Side-chain replacements in a nanobody directed against a toxin

The target is a toxin, or one domain of it, with the sequence: MVQCKFTNSAKRDLEDITDYTLKHWGRQQTIKYLDEIHNKAMALSLNPNIGTLRNDIYPTLLSFPTKKHILYYLKQEYGIIIVRVLHKHMYYKLHNFPNLNNLK

The starting binder is a nanobody (VHH) of 119 residues: QVQLVESGGGMVQPGGSLRLSCAASGFIFSSYIMSWVRRAPGKGPEWVSYIFPSGDYTYYADSVKGRFTISRDNAKNTLYLQMNSLKPEDTALYYCARVDKRTYKDDYWGQGTQVTVSS

Co-folded model of the target and the binder:
Amino acid sequence: MVQCKFTNSAKRDLEDITDYTLKHWGRQQTIKYLDEIHNKAMALSLNPNIGTLRNDIYPTLLSFPTKKHILYYLKQEYGIIIVRVLHKHMYYKLHNFPNLNNLK
Amino acid sequence: QVQLVESGGGMVQPGGSLRLSCAASGFIFSSYIMSWVRRAPGKGPEWVSYIFPSGDYTYYADSVKGRFTISRDNAKNTLYLQMNSLKPEDTALYYCARVDKRTYKDDYWGQGTQVTVSS
Repeated sequence: MVQCKFTNSAKRDLEDITDYTLKHWGRQQTIKYLDEIHNKAMALSLNPNIGTLRNDIYPTLLSFPTKKHILYYLKQEYGIIIVRVLHKHMYYKLHNFPNLNNLK
Repeated sequence: QVQLVESGGGMVQPGGSLRLSCAASGFIFSSYIMSWVRRAPGKGPEWVSYIFPSGDYTYYADSVKGRFTISRDNAKNTLYLQMNSLKPEDTALYYCARVDKRTYKDDYWGQGTQVTVSS
């Protein structure tokens, strides 16, 4: 069975997205967008290689866009782990990814 | 027939703890986002927390962050809310709610369980 996991950093990113979208779009649209992000992450766990390699950031790191954000993930034996969920306009400002060598 | 039955409410002193449970039936529990909503005296409904189907992501309103923990046991079709460091402001009727997959509105909820925090 294929699994999609989220690091603590990715969960914090989702919390920030939730806070922003609740303030600006309200509860219904926020949950819809978060569900769309989660469903995309699950789809990536089934077909991880459709992402773009980001070896410039970290070896084997993959990225895939959602509507307003980019999912950053690594392939794992069980599926994938999402390491960050960052706004499209801010993704190149992130030189400090969490320690990716000790992911579970 | 969708049913949600909340339990675990009661009267506690400030600083106390309670654990709410919600037994779900009549739908595939593990495929739905679930939420806790509360209604305090003199206020409209307030969203407290959401949890995604696998339990892998949770979200909390600012008023309860760090004090409340939402969880689910998909094998038992049960949703939980662990409430710690309770304050008088947490006094409310607490509802377990299912989030509709098409509209993303809470489409079913139970009768609620009363939580009363008073010194």

Residues are numbered sequentially along each chain, without an antibody scheme. The site on the toxin is mostly helical, running from Lys11 to Met42, with Cys4 and Phe6 contributed by a strand. It mixes nonpolar residues such as Leu14, Ile31 and Leu34 with polar ones such as Asp19, Arg27, Asp35 and His38.

In the starting complex, the binder's CDR2 loop places Tyr50 against target Arg27 and Ile31, Phe52 against Leu34, Asp35 and His38, and Tyr59 against Thr18, Asp19 and Leu22. Its CDR3 loop meets the target between Arg27 and Asp35.

All structures and binding changes here are computed predictions, not observations. Each mutant is made from, and compared with, the parent sequence, meaning the best design so far.

(1) The mutant with tyrosine 50 to arginine and aspartate 106 to arginine shows greatly reduced predicted binding. In the parent sequence both binder residues engage target Arg27, Tyr50 by a hydrogen bond and Asp106 by a salt bridge. The mutant cannot be placed reliably, so repulsion among the three arginines is only an inference.

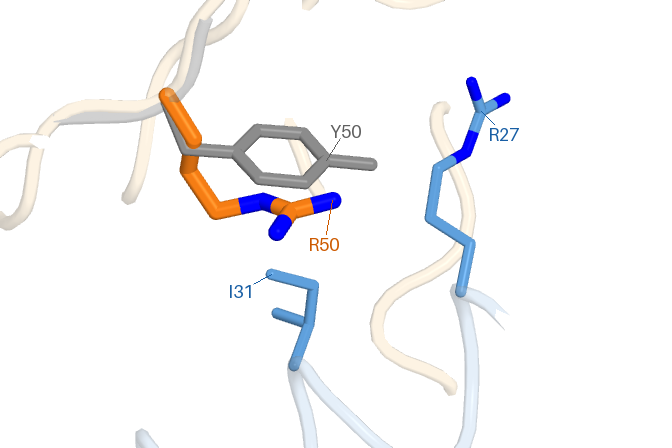
Tyrosine 50 to arginine, overlaid on the parent pose, with the old side chain gray, the new one orange and target Arg27 and Ile31 blue. Only one of the repeated predictions is pictured each time, with dashes for its possible hydrogen bonds; only those that persist from model to model count as bonds in the text.

(2) Changing phenylalanine 52 to histidine, aspartate 56 to glycine, tyrosine 57 to isoleucine and tyrosine 59 to leucine produces roughly equivalent modelled binding. Binder His52 adds hydrogen bonds to the target backbone, and Ile57 reaches target Phe6, Leu34 and His38. However, the hydrogen bond to target Asp19 and the salt bridge to Arg27 disappear. Gains and losses may cancel, and the parent sequence is retained.

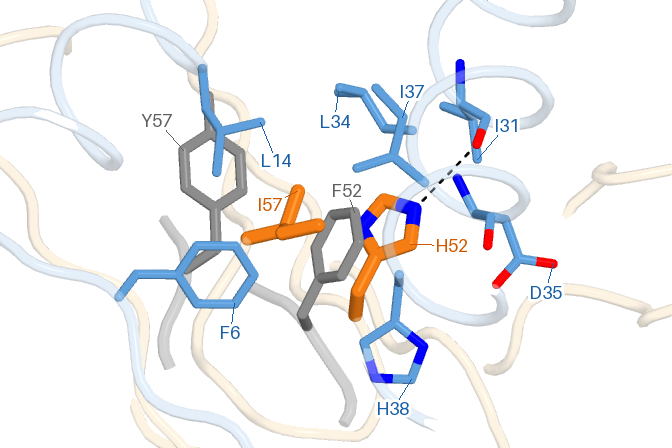
Phenylalanine 52 to histidine and tyrosine 57 to isoleucine, near target Phe6, Leu34, Asp35 and His38.

(3) The prediction is that aspartate 56 to phenylalanine with tyrosine 104 to lysine weakens binding. Binder position 56 makes no stable contact in either form. In CDR3, Lys104 still lies against target Ile31, Lys32 and Asp35 and forms a salt bridge with the last, which suggests that an added charge pair does not make up for the aromatic ring.

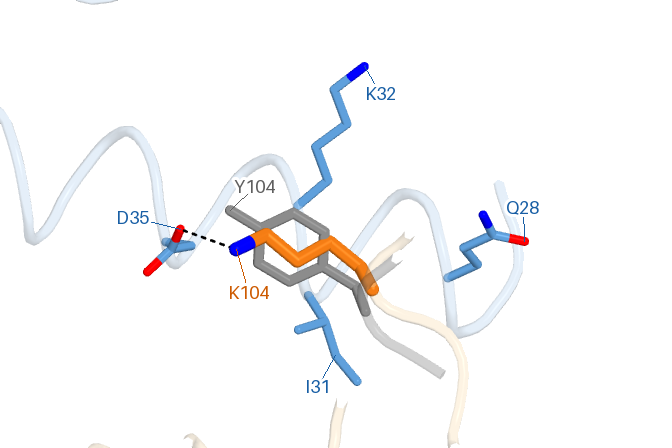
Tyrosine 104 to lysine, beside target Ile31, Lys32 and Asp35.

(4) The mutant carrying tyrosine 59 to lysine and tyrosine 104 to arginine shows a large fall in computed binding. The two binder tyrosines had hydrogen-bonded to target Asp19 and Asp35, respectively, while covering neighbouring side chains. Positive charges might seem suited to those acids, but no dependable complex emerges, perhaps because flexible chains cannot reproduce the packing of the rings.

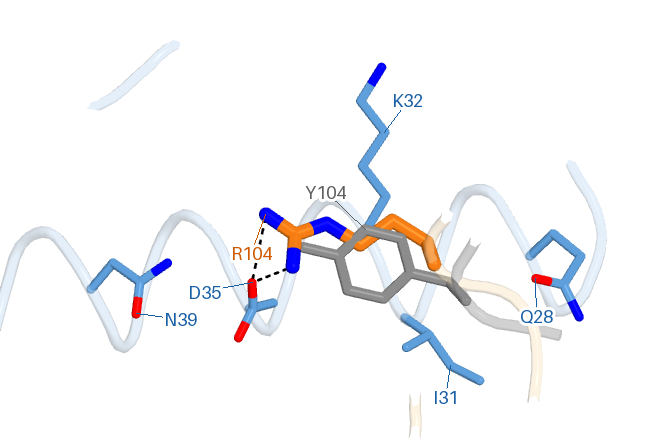
Tyrosine 104 to arginine, with target Gln28, Ile31, Lys32 and Asp35.

(5) Changing isoleucine 33 to methionine and phenylalanine 52 to tryptophan produces tighter predicted binding. In CDR1, residue 33 moves from target Asp35 to Ile31. The larger ring of Trp52 keeps contact with target His38 and reaches Phe6, Leu14 and Ile37, while binder Tyr57 joins the interface. Burial of this nonpolar patch is a plausible cause, although neither replacement is tested alone. This mutant becomes the parent sequence.

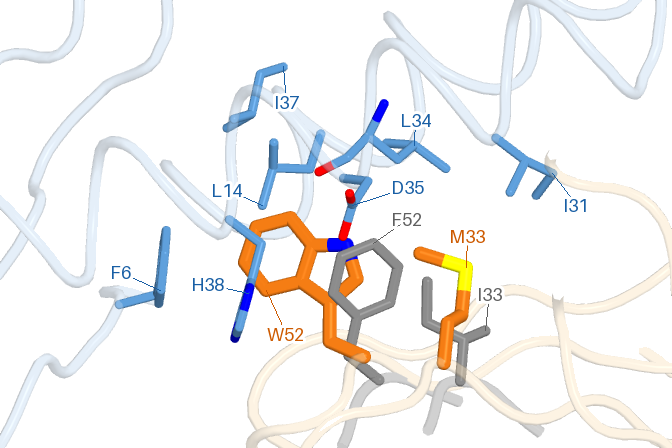
Phenylalanine 52 to tryptophan and isoleucine 33 to methionine, among target Phe6, Leu14, Ile31, Ile37 and His38.

(6) Tryptophan 52 to leucine with tyrosine 57 to leucine is expected to weaken binding greatly. Of the tryptophan's target partners, Leu52 retains only His38. Binder Leu57 touches target Phe6 and Leu14 but cannot make the tyrosine's hydrogen bonds to Thr18 and the backbone of Leu14 and Glu15. Nonpolar character alone appears insufficient for this pair of positions.

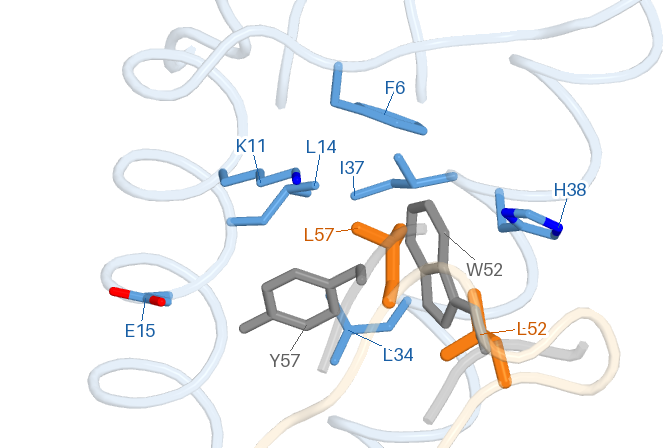
Tryptophan 52 and tyrosine 57 each to leucine, near target Phe6, Leu14, Glu15 and His38.

(7) The mutant combining serine 35 to glycine, tyrosine 50 to asparagine, tryptophan 52 to methionine and tyrosine 59 to tryptophan shows reduced predicted binding. Binder Ser35 had only grazed the target. Asn50 preserves the hydrogen bond to target Arg27 without the packing, Met52 falls short of target Phe6, Leu14 and Ile37, and Trp59 loses the bond to target Asp19. Any of these losses could contribute.

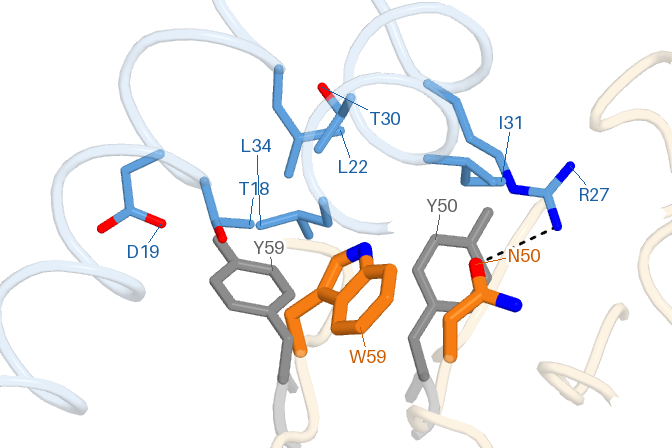
Tyrosine 59 to tryptophan and tyrosine 50 to asparagine, with target Thr18, Asp19, Arg27 and Leu34.

(8) Changing tyrosine 57 to leucine and tyrosine 59 to histidine produces much looser modelled binding. Binder Leu57 again lacks the tyrosine's hydrogen bonds. His59 keeps its bond to target Asp19 but no longer rests on Glu15 or Leu22. Since binder Trp52 is still present, it seems unable to sustain the interface without these neighbours.

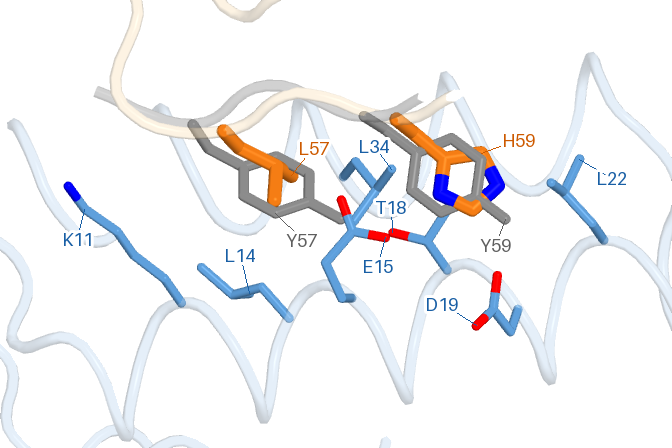
Tyrosine 57 to leucine and tyrosine 59 to histidine, along target Leu14, Glu15, Thr18 and Asp19.

(9) The prediction is that tyrosine 50 to alanine with serine 54 to glutamate weakens binding sharply. Binder Ala50 no longer reaches target Arg27 or Ile31, whereas Glu54 preserves a hydrogen bond to target His38 and adds contact with Met42. The space vacated at position 50 is the more visible defect, though the new charge may also carry a cost.

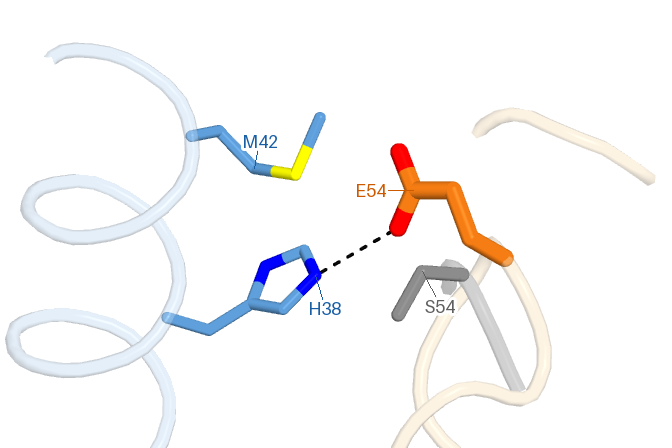
Serine 54 to glutamate, beside target His38 and Met42.

(10) The mutant with tryptophan 52 to methionine, tyrosine 57 to lysine, tyrosine 104 to arginine and lysine 105 to threonine shows far lower computed binding. It gives up the rings that cover target Phe6, Leu14 and Ile31, along with a lysine that rests on Gln28. No trustworthy pose results, so lost aromatic packing is a likely but unconfirmed explanation.

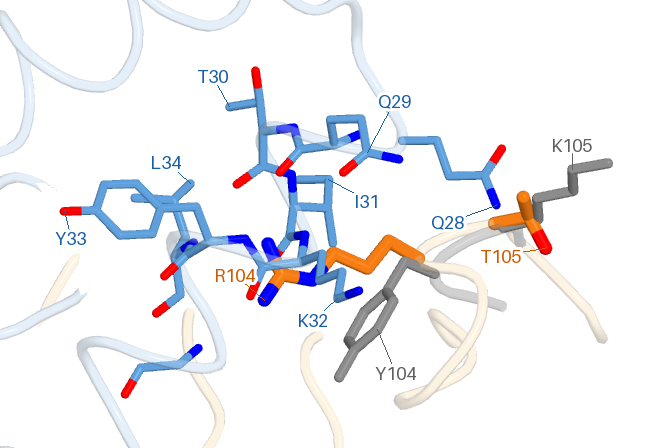
Tyrosine 104 to arginine and lysine 105 to threonine, overlaid on the parent pose near target Gln28, Ile31 and Lys32.

(11) Changing tyrosine 50 to isoleucine and aspartate 56 to leucine produces tighter predicted binding. Binder Ile50 gives up target Arg27 but stays against Ile31. Leu56 lies on both Cys4 and Phe6 of the target strand, where the aspartate met only Phe6. A nonpolar side chain probably suits this surface better than a carboxylate, which is costly to remove from water. Both replacements pass into the parent sequence, their separate effects unknown.

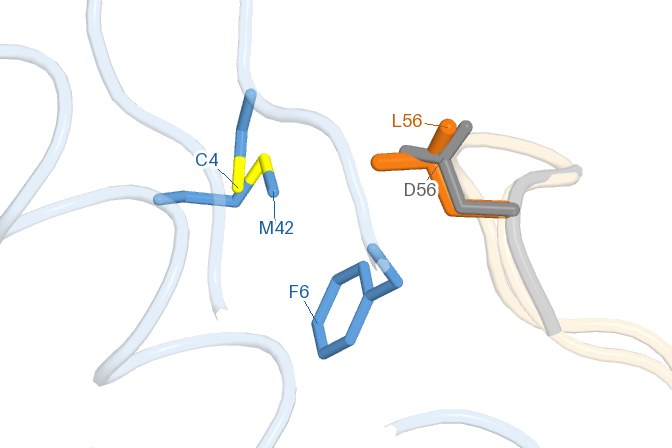
Aspartate 56 to leucine, with target Cys4, Phe6 and Met42.

(12) Methionine 33 to leucine with isoleucine 50 to tyrosine is expected to weaken binding. Binder residue 33 exchanges target Leu34 and Asp35 for Ile31. The restored Tyr50 bonds to target Thr18 and leans on Leu34 instead of returning to Arg27. These rearranged contacts do not clearly explain the decline.

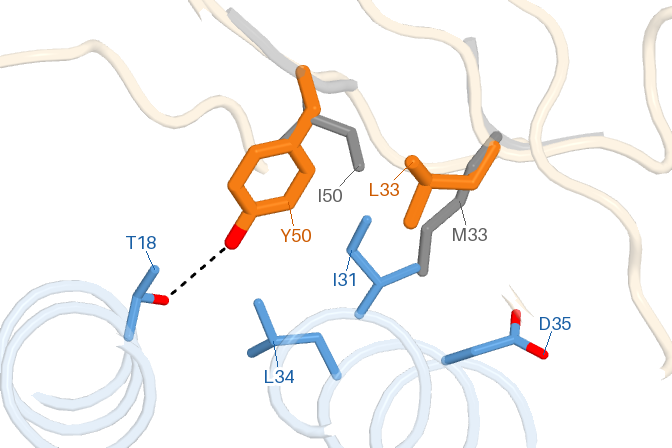
Methionine 33 to leucine and isoleucine 50 to tyrosine, near target Thr18, Ile31, Leu34 and Asp35.

(13) The mutant with tyrosine 57 to isoleucine and lysine 105 to glutamate shows greatly reduced modelled binding. Binder Ile57 forfeits the tyrosine's hydrogen bonds and contacts target Phe6, which Trp52 leaves, while Glu105 loses target Gln28. Isoleucine 57 is tolerated in mutant 2, possibly because the tyrosine it replaces there has no stable contact to lose.

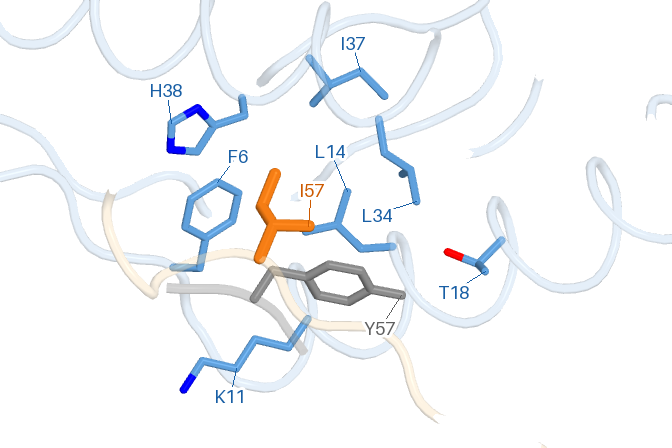
Tyrosine 57 to isoleucine, among target Phe6, Leu14, Thr18 and His38.

(14) Changing tryptophan 52 to asparagine and proline 53 to threonine produces much looser computed binding. Binder Asn52 hydrogen-bonds to target His38 but abandons the nonpolar patch, Thr53 only brushes that histidine, and Ser54 loses its hold on it. The whole binder shifts, suggesting that the tryptophan and proline together help seat CDR2.

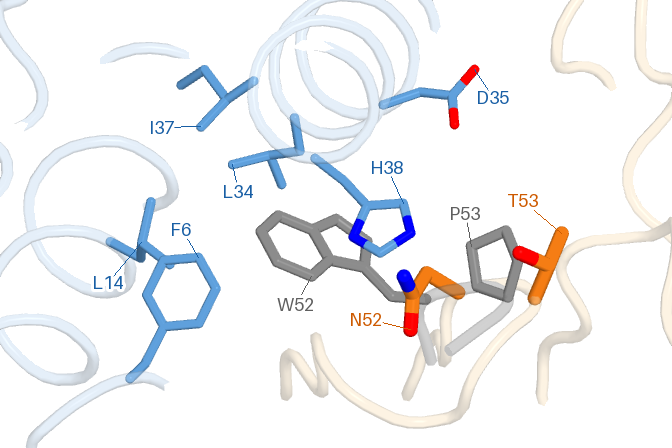
Tryptophan 52 to asparagine and proline 53 to threonine, with target Phe6, Leu14, Leu34, Ile37 and His38.

(15) The prediction is that leucine 56 to tryptophan with lysine 105 to arginine weakens binding. Binder Arg105 keeps the contact with target Gln28. Trp56 leaves target Cys4 and spreads over Phe6, Leu14 and His38, while Trp52 loses Phe6. The two large rings may be competing for one patch.

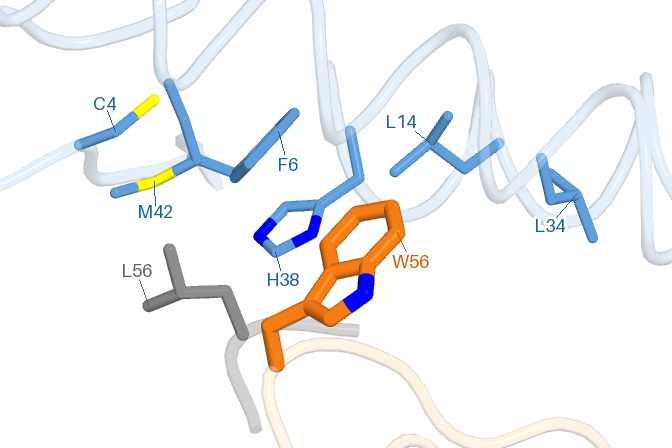
Leucine 56 to tryptophan, near target Cys4, Phe6, Leu14 and His38.

(16) The mutant combining proline 53 to serine, tyrosine 59 to phenylalanine, valine 99 to threonine and tyrosine 104 to leucine shows a large loss of predicted binding. In the parent sequence, Pro53 rests on target His38, Val99 scarcely meets Ile31, and the tyrosines bond to Asp19 and Asp35. Both hydroxyls are now gone, but without a reliable pose the cause cannot be assigned.

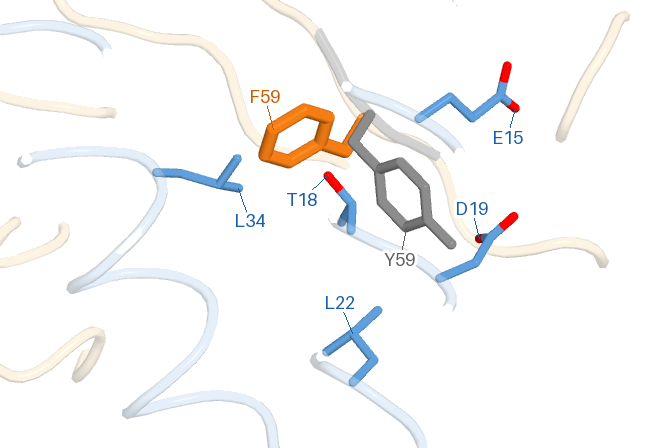
Tyrosine 59 to phenylalanine, overlaid on the parent pose beside target Glu15, Thr18, Asp19 and Leu22.

(17) Changing methionine 33 to leucine, isoleucine 50 to tyrosine, threonine 58 to glycine and arginine 102 to serine produces tighter predicted binding. Binder Leu33 touches target Asp35, Tyr50 regains Arg27, and Tyr104 adds a backbone hydrogen bond to Gln28, although Tyr59 releases Asp19. Only Gly58 and Ser102 distinguish this binder from mutant 12, so that pair accounts for the reversal. Neither makes a stable target contact, and they may act through loop conformation. All four replacements are kept.

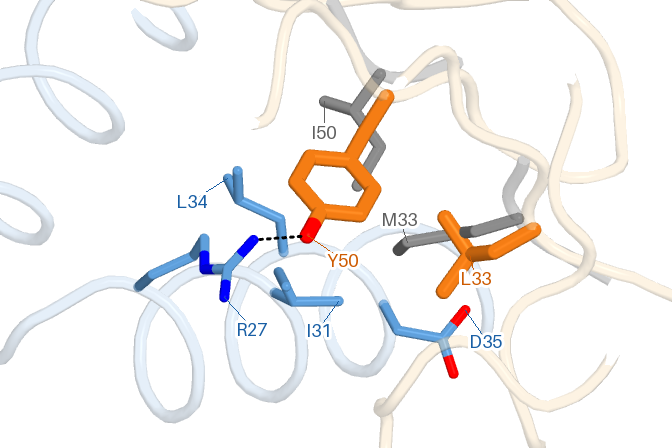
Methionine 33 to leucine and isoleucine 50 to tyrosine, with target Arg27, Ile31, Leu34 and Asp35.

Mutant 17 is the best design overall, with a confidently modelled interface and far better predicted binding than the start. It differs from the starting binder by Leu33, Trp52, Leu56, Gly58 and Ser102, and its sequence is: QVQLVESGGGMVQPGGSLRLSCAASGFIFSSYLMSWVRRAPGKGPEWVSYIWPSGLYGYYADSVKGRFTISRDNAKNTLYLQMNSLKPEDTALYYCARVDKSTYKDDYWGQGTQVTVSS

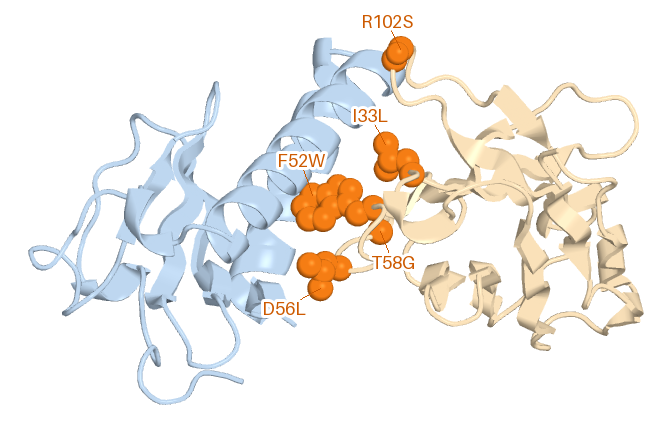
The final complex, with the target pale blue, the binder pale orange and side chains that differ from the start as orange spheres.

Against this toxin, the predictions favor a CDR2 that covers the nonpolar surface around target Phe6, Leu14, Leu34 and Ile37. They prefer tryptophan at binder position 52, a medium-sized nonpolar residue at 56, and tyrosine at 57 to combine packing with hydrogen bonds, while Pro53 and Ser54 hold target His38. Binder position 50 does best with enough bulk to reach target Ile31, as tyrosine or isoleucine depending on the surrounding sequence. Tyrosines at 59 and 104 complete the interface near target Thr18 and Asp35, and the binder's Gly58 and Ser102 appear to help indirectly.

Because every mutant carries several replacements, these preferences are inferred from combinations. On that evidence, the predictions disfavor exchanging the binder's interface aromatics for small or charged residues, crowding Trp52 with a second tryptophan, and placing positive charges opposite target Arg27.